# Nanobody mutations at the surface of a RimI-like acetyltransferase

The target is a ribosomal protein S18 acetylase RimI-like enzyme from Actinomycetes, possibly one domain of a longer protein.

Target sequence: MLARVPPIRPARRDDVERMRAIERAAGEMFRPLGMDLVADDEPLPAAHIQKFVDDDRAWVAEVDGTVAGYLLAAVVDGEGHVEQVSVDPAFAGRRIGAALVEHAASRYGDLTLTTFRDVAWNGPYYERLGFRWSDDDEIGPELRAVREAERAHGLDRWPRGCMRRPSVPGATLAP

The binder is a nanobody, numbered sequentially along the chain shown. Starting sequence: EVQLVESGGGVVQPGGSLRLSCVASRIDIGYLMMAWYRQTPGNQRDWLATISRGGTLTYADSVKGRFTVSRDNAKNTVYLQMNSLRPEDTALYYCRDFFSEYWGQGTLVTVSS

Modelled complex:
Amino acid sequence: MLARVPPIRPARRDDVERMRAIERAAGEMFRPLGMDLVADDEPLPAAHIQKFVDDDRAWVAEVDGTVAGYLLAAVVDGEGHVEQVSVDPAFAGRRIGAALVEHAASRYGDLTLTTFRDVAWNGPYYERLGFRWSDDDEIGPELRAVREAERAHGLDRWPRGCMRRPSVPGATLAP
Amino acid sequence: EVQLVESGGGVVQPGGSLRLSCVASRIDIGYLMMAWYRQTPGNQRDWLATISRGGTLTYADSVKGRFTVSRDNAKNTVYLQMNSLRPEDTALYYCRDFFSEYWGQGTLVTVSS
């Protein structure tokens, strides 16, 4: 009965710098894996995150009055796309990422994302949240453009792909 | 606050060329993944091309080899160079911050004699 799911709320403009700090902190988790390219990536500029906030496409999770994680969403190929979901490592193990993803699913239905296949808090984590790896012929042109940009940035140095989470009931798509 | 304004549309004969512009204000387009779309009456908007923050160019098969996206950061502008235009390229053309839900009014391209 008592899954302690943190409150999810729309992000506000005054959350933006905290969201960027979370992204930097979460990125540092990749450094021990030898993934310095990922760890050194800059967060989105504040003005860009503010657009998600202003469009009601950004959410935060609060723990005891502190923003502990965030999610940015977009529509890609006509489906909800998790552009970014990040949790402050200091708040790990509290199902914050799951709560943020469930909130996005309640708004958009089906969700897509791109992630690393073998990083424990990426592909394996999203599989536990109901995402499945997409085959090449299931990827639409906009999501393919995202993947090409990621490949050109060097992210495919590590195994990476697209995942999709059907909302329900999945009658036409055999899970 | 942030605005993207399309321009450069017009009437052109088949086989002709046209260059569209997308001028941004209050945001640096160098940090955006920018995309071009078009829409014909009664249809959904079709994705045409994308330029990533890192400069990677991606094109829909229908325009590959005929259309070119470029970016001029000094002018805060993204361009769509359209060559070898065909009547089926007649449409309303939009630029967009790829992850934004904002759609401007677009710029009309008509390819006819």

Everything below, structures and rankings alike, is computed: a model's predictions of binding, not laboratory measurements.

## G54R

The first mutation, G54R, is in CDR2, and the variant ranks far higher than the starting design. It becomes the incumbent.

G54 has no lasting contact with the target. R54 reaches two target residues: it forms a salt bridge with D41, in a loop, and packs against H153, near the end of a helix. The likely reason for the gain is charge. Glycine has no side chain to offer, while arginine brings a positive charge to a spot where the target has a negative one.

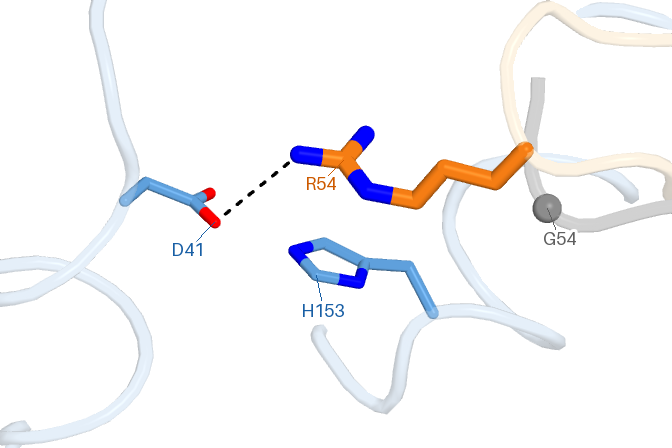
Close-up of G54R, with the old side chain in gray, the new one in orange and target residues D41 and H153 in blue. Dashes in these pictures mark polar contacts in a single prediction; only those that persist from model to model count as bonds in the text.

## S52R/R96N

This step pairs a CDR2 mutation, S52R, with a CDR3 mutation, R96N. The double mutant ranks far lower than the incumbent, which stays in place.

In the incumbent, S52 only grazes A149 on a target helix, whereas R96 forms a salt bridge with E142 on the same helix. The model doesn't settle on a reliable placement for the double mutant, so its new contacts can't be read. Losing the charge pair with E142 is a plausible contributor, since asparagine is neutral. But the two mutations came together, and the larger, charged R52 may be just as much to blame.

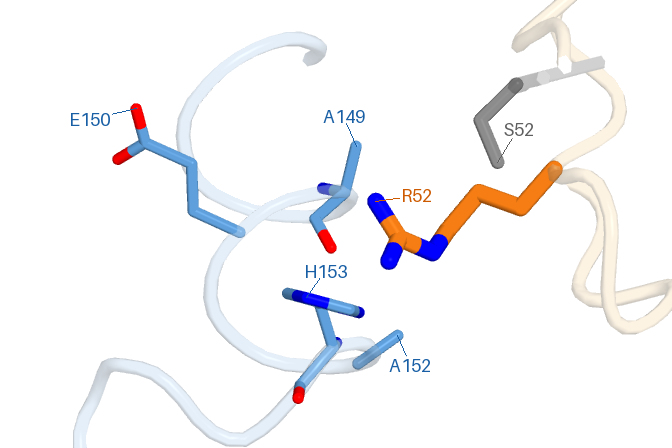
Close-up of S52R, with target residues A149, E150, A152 and H153.

## M33R

M33R changes a CDR1 residue, and the predicted effect is strongly negative. The incumbent is kept.

M33 packs against A145, a small residue on the target helix. R33 makes only marginal contact with H48, A145, V146 and A149, and finds no acidic partner. Elsewhere, the binder's F99 loses its packing against V146. A reasonable inference is that a charged side chain gains little among mostly small, nonpolar residues when nothing nearby balances its charge.

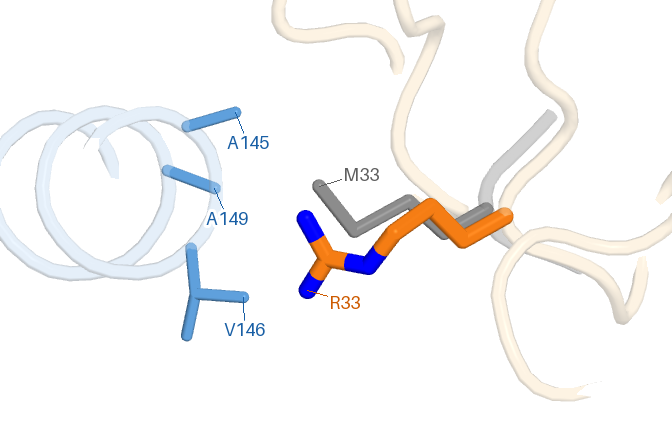
Close-up of M33R, with target residues A145, V146 and A149.

## L32D

L32D, also in CDR1, ranks higher than the incumbent. It is carried forward, so the incumbent now has D32 alongside R54.

L32 packs against H48 on a target helix. D32 exchanges that for a hydrogen bond to H48, plus a salt bridge and packing with K51, one turn further along. Two other contacts appear in the binder: the backbone of D28 hydrogen-bonds to K51, and the R96 side chain hydrogen-bonds to the backbone of V75, in a target strand. The simplest explanation is charge again, with an acidic side chain suiting a lysine better than a greasy one does.

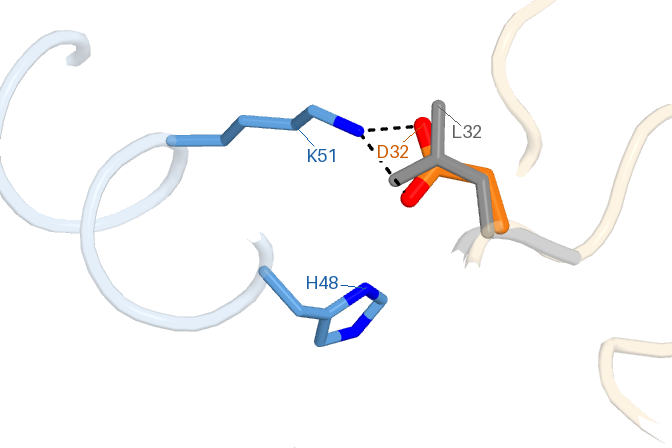
Close-up of L32D, with target residues H48 and K51.

## D28S

D28S, in CDR1, leaves the ranking essentially unchanged. The incumbent stays.

The contact at this position is a hydrogen bond from the binder's backbone to K51, and S28 makes it too. Since the bond doesn't depend on the side chain, it makes sense that replacing aspartate with a small polar residue costs little.

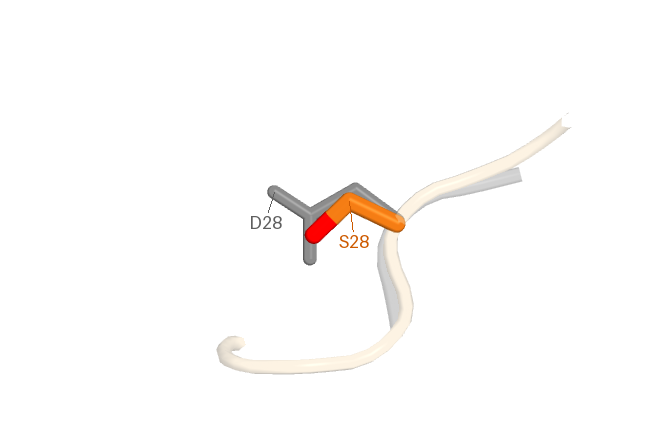
Close-up of D28S, where no target residue is close enough to be drawn.

## R54L/R96Y

Here R54L, in CDR2, is combined with R96Y, in CDR3. The modelled interface deteriorates badly, and the incumbent is retained.

Both arginines are well engaged beforehand. R54 has its salt bridge with D41 and both packs against and hydrogen-bonds to H153; R96 pairs with E142 and hydrogen-bonds to the backbone of V75. The double mutant has no dependable modelled placement, so what L54 and Y96 do is unknown. Neither leucine nor tyrosine can replace arginine's positive charge, which probably matters here, but the pair doesn't show which loss weighs more.

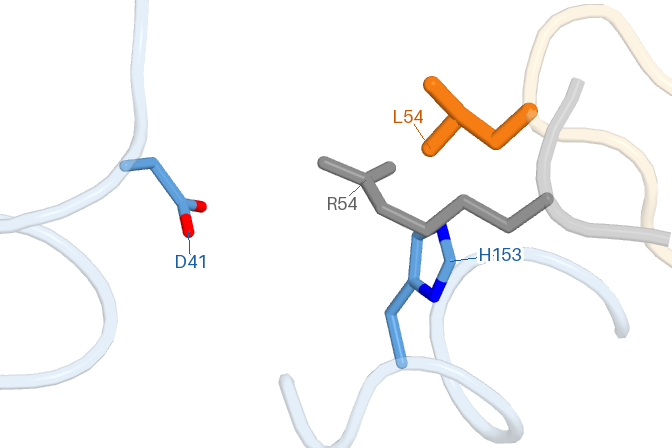
Close-up of R54L, with target residues D41 and H153.

## I29W/R54D

This step joins I29W, in CDR1, to R54D, in CDR2. The double mutant is predicted to destabilize the complex strongly, so the incumbent stands.

At position 29 little changes: isoleucine and tryptophan both just brush K51. At position 54 the salt bridge with D41 and the hydrogen bond to H153 vanish, leaving D54 in slight contact with A149, A152 and H153. D32 also loses its packing against K51. Some contacts are gained: Y31 packs against H48, M33 against A149, and D97 forms a salt bridge with K51. These evidently don't compensate. Placing a negative charge where the target presents D41 is the likeliest problem, though W29 can't be cleared.

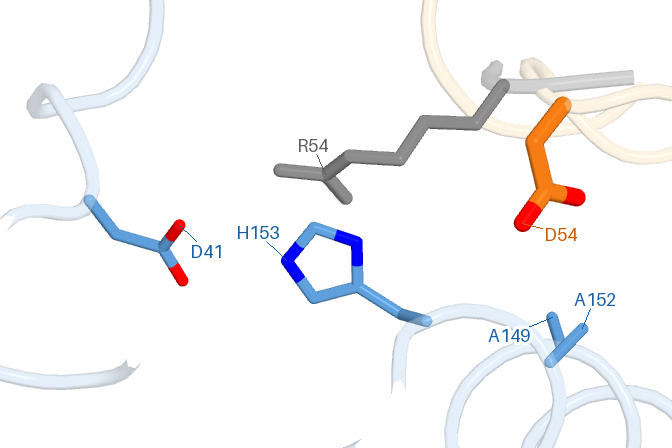
Close-up of R54D, with target residues D41, A149, A152 and H153.

## F99V

F99V trims an aromatic residue in CDR3, and the variant ranks far lower. The incumbent remains.

F99 is a central contact, packing against F52, A74, V76, E83 and V146, which brings together two helices and a pair of strands. V99 packs against H48, K51 and F52 instead, and loses the strand residues and V146. The backbone hydrogen bond to R57 survives, so it can't be what was lost. Around it, D32 gives up its hydrogen bond to H48 and F98 its packing against V146, while R53 gains L44, R96 packs against E142 and E101 against R57. Valine is probably too small to fill the space phenylalanine occupies.

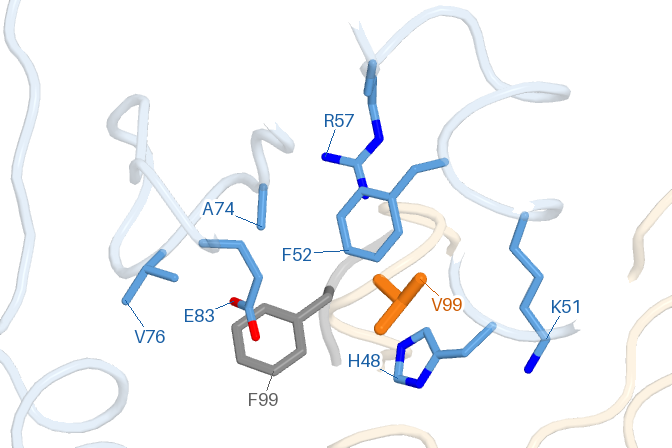
Close-up of F99V, with target residues H48, K51, F52, R57, A74, V76 and E83.

## D28T

D28T returns to the CDR1 position already tested with serine, and it ranks about level with the incumbent. The incumbent is not replaced.

This time the backbone hydrogen bond to K51 disappears, and T28 has no lasting contact with the target. D32 also loses its packing against K51, but D97 forms a new salt bridge with that same lysine. That new charge pair may offset the losses. Taken with D28S, the result suggests that the side chain at 28 matters little.

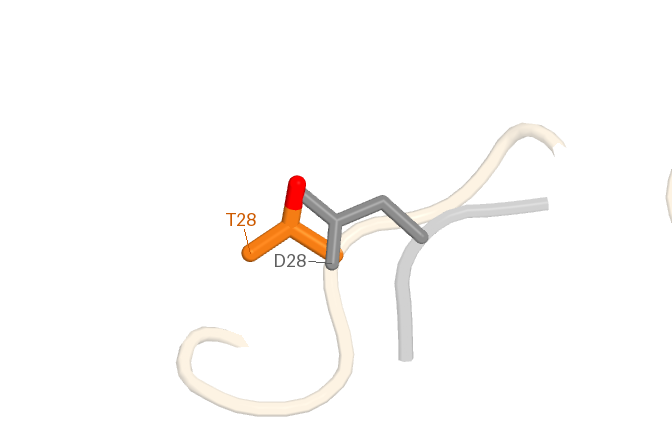
Close-up of D28T, where no target residue is close enough to be drawn.

## F99L

F99L tests a larger aliphatic side chain at the CDR3 position where valine was tried. The predicted effect is again strongly negative, and the incumbent holds.

L99 packs against K51 and F52 and keeps the backbone hydrogen bond to R57, but it loses A74, V76, E83 and V146. D32 loses its hydrogen bond to H48, while R53 gains packing against L44. Leucine is nonpolar and bigger than valine, yet it fares no better in kind. The inference is that this site needs the breadth of an aromatic ring, not just a greasy side chain.

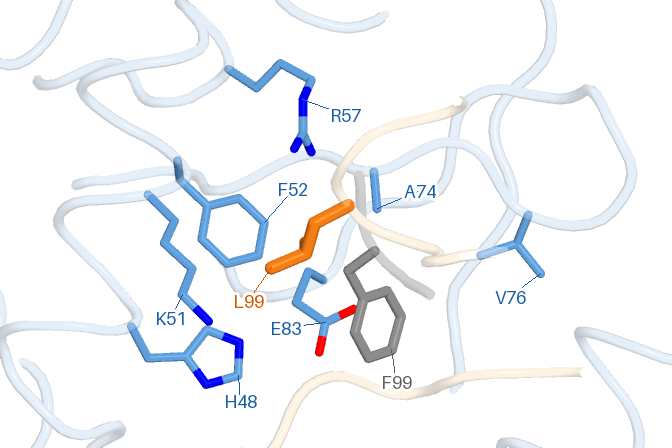
Close-up of F99L, with target residues H48, K51, F52, R57, A74, V76 and E83.

## Y31G/M33R

Two CDR1 mutations come together here, Y31G and M33R. The double mutant is predicted to stabilize the complex and ranks higher, so it becomes the incumbent, now with G31, D32, R33 and R54.

Y31 had packed against P45, in a target loop; G31 merely grazes H48. M33 had packed against A145 and V146, while R33 now forms a salt bridge with E83, in a target strand. Nearby, R53 packs against L44 and H48, and F99 gains H48 but gives up A74 and V76. F98 loses V146.

M33R did badly alone, when it found no acidic partner. Here it has one, which probably helps. Removing the bulky tyrosine may have made room for the change, but Y31G was never tried by itself, and the earlier test also had L32 in place of D32.

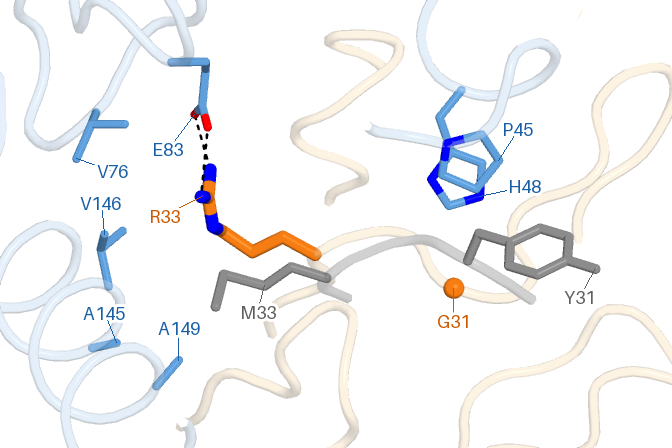
Close-up of M33R and Y31G, with target residues P45, H48, V76, E83, A145, V146 and A149.

## T50M

T50M, in CDR2, makes no real difference to the ranking. The incumbent stays.

T50 packs against A145. M50 keeps that contact and adds E142, and the framework residue W47 also comes to rest against A145. The extra packing brings no predicted benefit, and the contacts don't explain why.

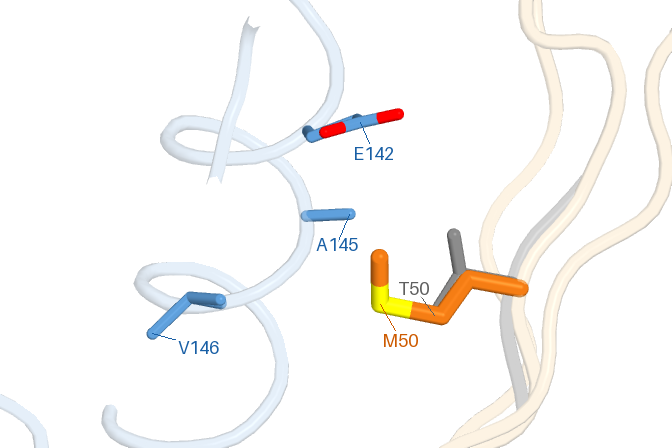
Close-up of T50M, with target residues E142, A145 and V146.

## R53H

R53H, next to R54 in CDR2, ranks far lower than the incumbent, which is kept.

R53 packs against L44 and H48; H53 keeps L44 and loses H48. Histidine is shorter than arginine and usually carries less positive charge, which may contribute. Still, one lost contact is a thin explanation for so large a predicted drop.

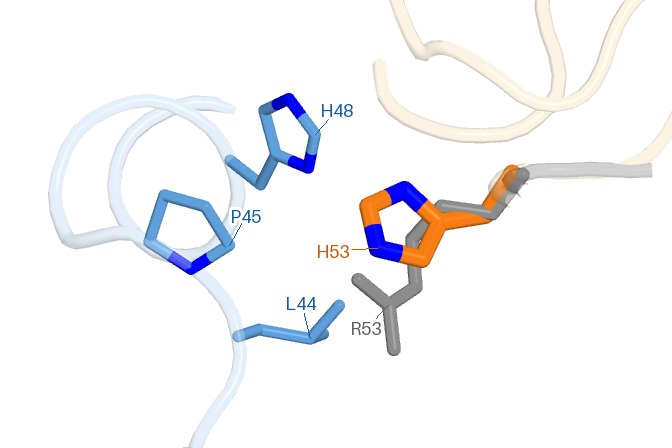
Close-up of R53H, with target residues L44, P45 and H48.

## R33F

R33F replaces the recently introduced CDR1 arginine with an aromatic residue. The two versions rank about equally, and the incumbent is unchanged.

R33's salt bridge with E83 is lost, but F33 packs against V146 and A149. R53 now forms a salt bridge with E83 instead, R54 hydrogen-bonds to H153, and D32 packs against H48. On the other side, R53 and F99 leave H48, and E101 leaves R57. Two different chemistries seem to serve equally well here: a charge that reaches E83, or an aromatic ring against the helix while R53 takes over that acidic residue.

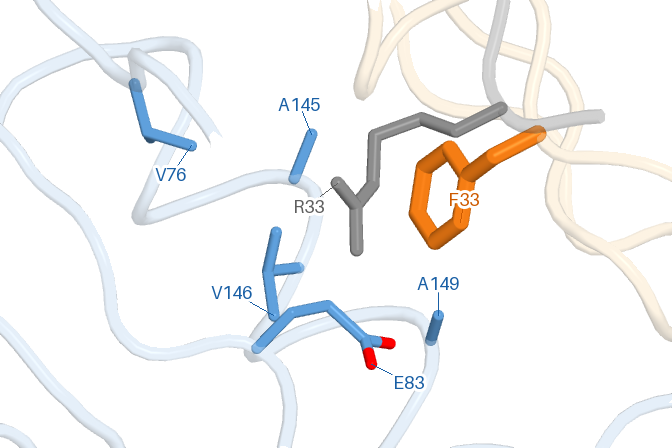
Close-up of R33F, with target residues V76, E83, A145, V146 and A149.

## R96F/F99Y

The last step changes two CDR3 residues at once, R96F and F99Y. The modelled interface deteriorates severely, and the incumbent remains.

R96 had paired with E142 and hydrogen-bonded to the backbone of V75. F99 had packed against H48 and F52, with its backbone hydrogen-bonded to R57. The double mutant has no trustworthy modelled placement, so its contacts can't be compared. Loss of the positive charge at 96 is a likely factor, but tyrosine's added polar group at 99 could also hurt.

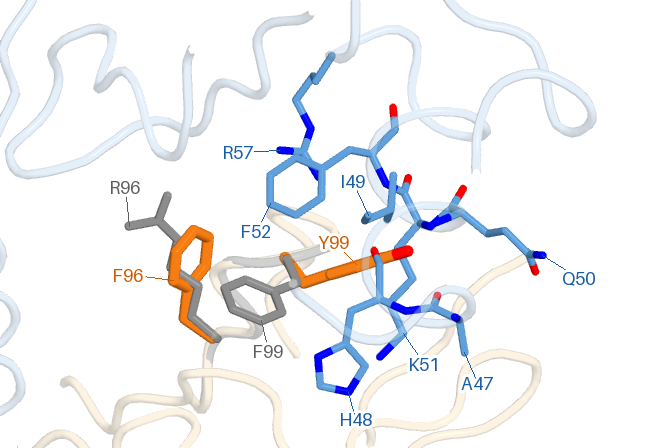
Close-up of F99Y and R96F, with the variant laid onto the earlier design's pose and target residues A47, H48, I49, Q50, K51, F52 and R57.

## The final design

The best design overall is the incumbent from Y31G/M33R. It differs from the start by Y31G, L32D, M33R and G54R, and ranks far higher, with a confidently predicted interface.

Final sequence: EVQLVESGGGVVQPGGSLRLSCVASRIDIGGDRMAWYRQTPGNQRDWLATISRRGTLTYADSVKGRFTVSRDNAKNTVYLQMNSLRPEDTALYYCRDFFSEYWGQGTLVTVSS

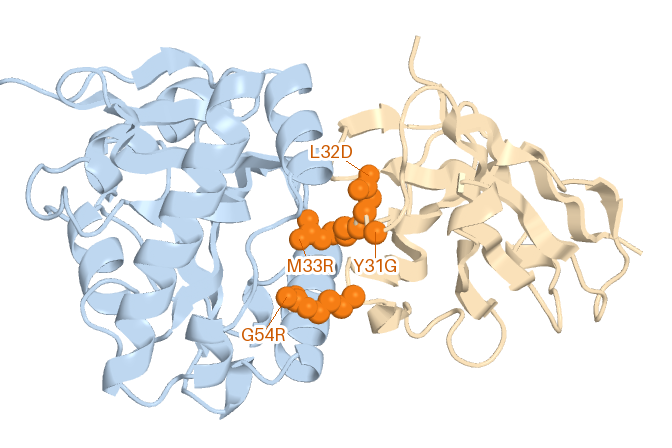
The whole final complex, with the target in pale blue, the binder in pale orange and the side chains that differ from the start shown as orange spheres.

## What this target wants from a binder

The predictions favor a binder that matches the target's scattered charges around an aromatic anchor. Position 99 is the clearest case: phenylalanine is preferred, and valine and leucine each cost a great deal even with the backbone hydrogen bond to R57 intact. Tyrosine is unresolved, having been tried only alongside R96F.

Positive charge is favored at 54, where arginine meets D41. Gaining it helped greatly by itself; leucine and aspartate there did badly, though always with a second mutation. Arginine also looks valuable at 96, facing E142, but every replacement there was paired with another change. At 53 arginine is clearly preferred over histidine, for reasons the contacts only partly show.

Negative charge is favored at 32, where aspartate meets K51. Position 33 depends on its surroundings: arginine did poorly alone but well alongside G31 and D32, where it reaches E83, and phenylalanine then serves equally well. Whether G31 itself helps is unknown.

Positions 28 and 50 tolerate the changes tried, so they are poor places to look for large gains. The things to avoid are an acidic residue facing D41, a charge buried without a partner, and a smaller aliphatic side chain in place of F99.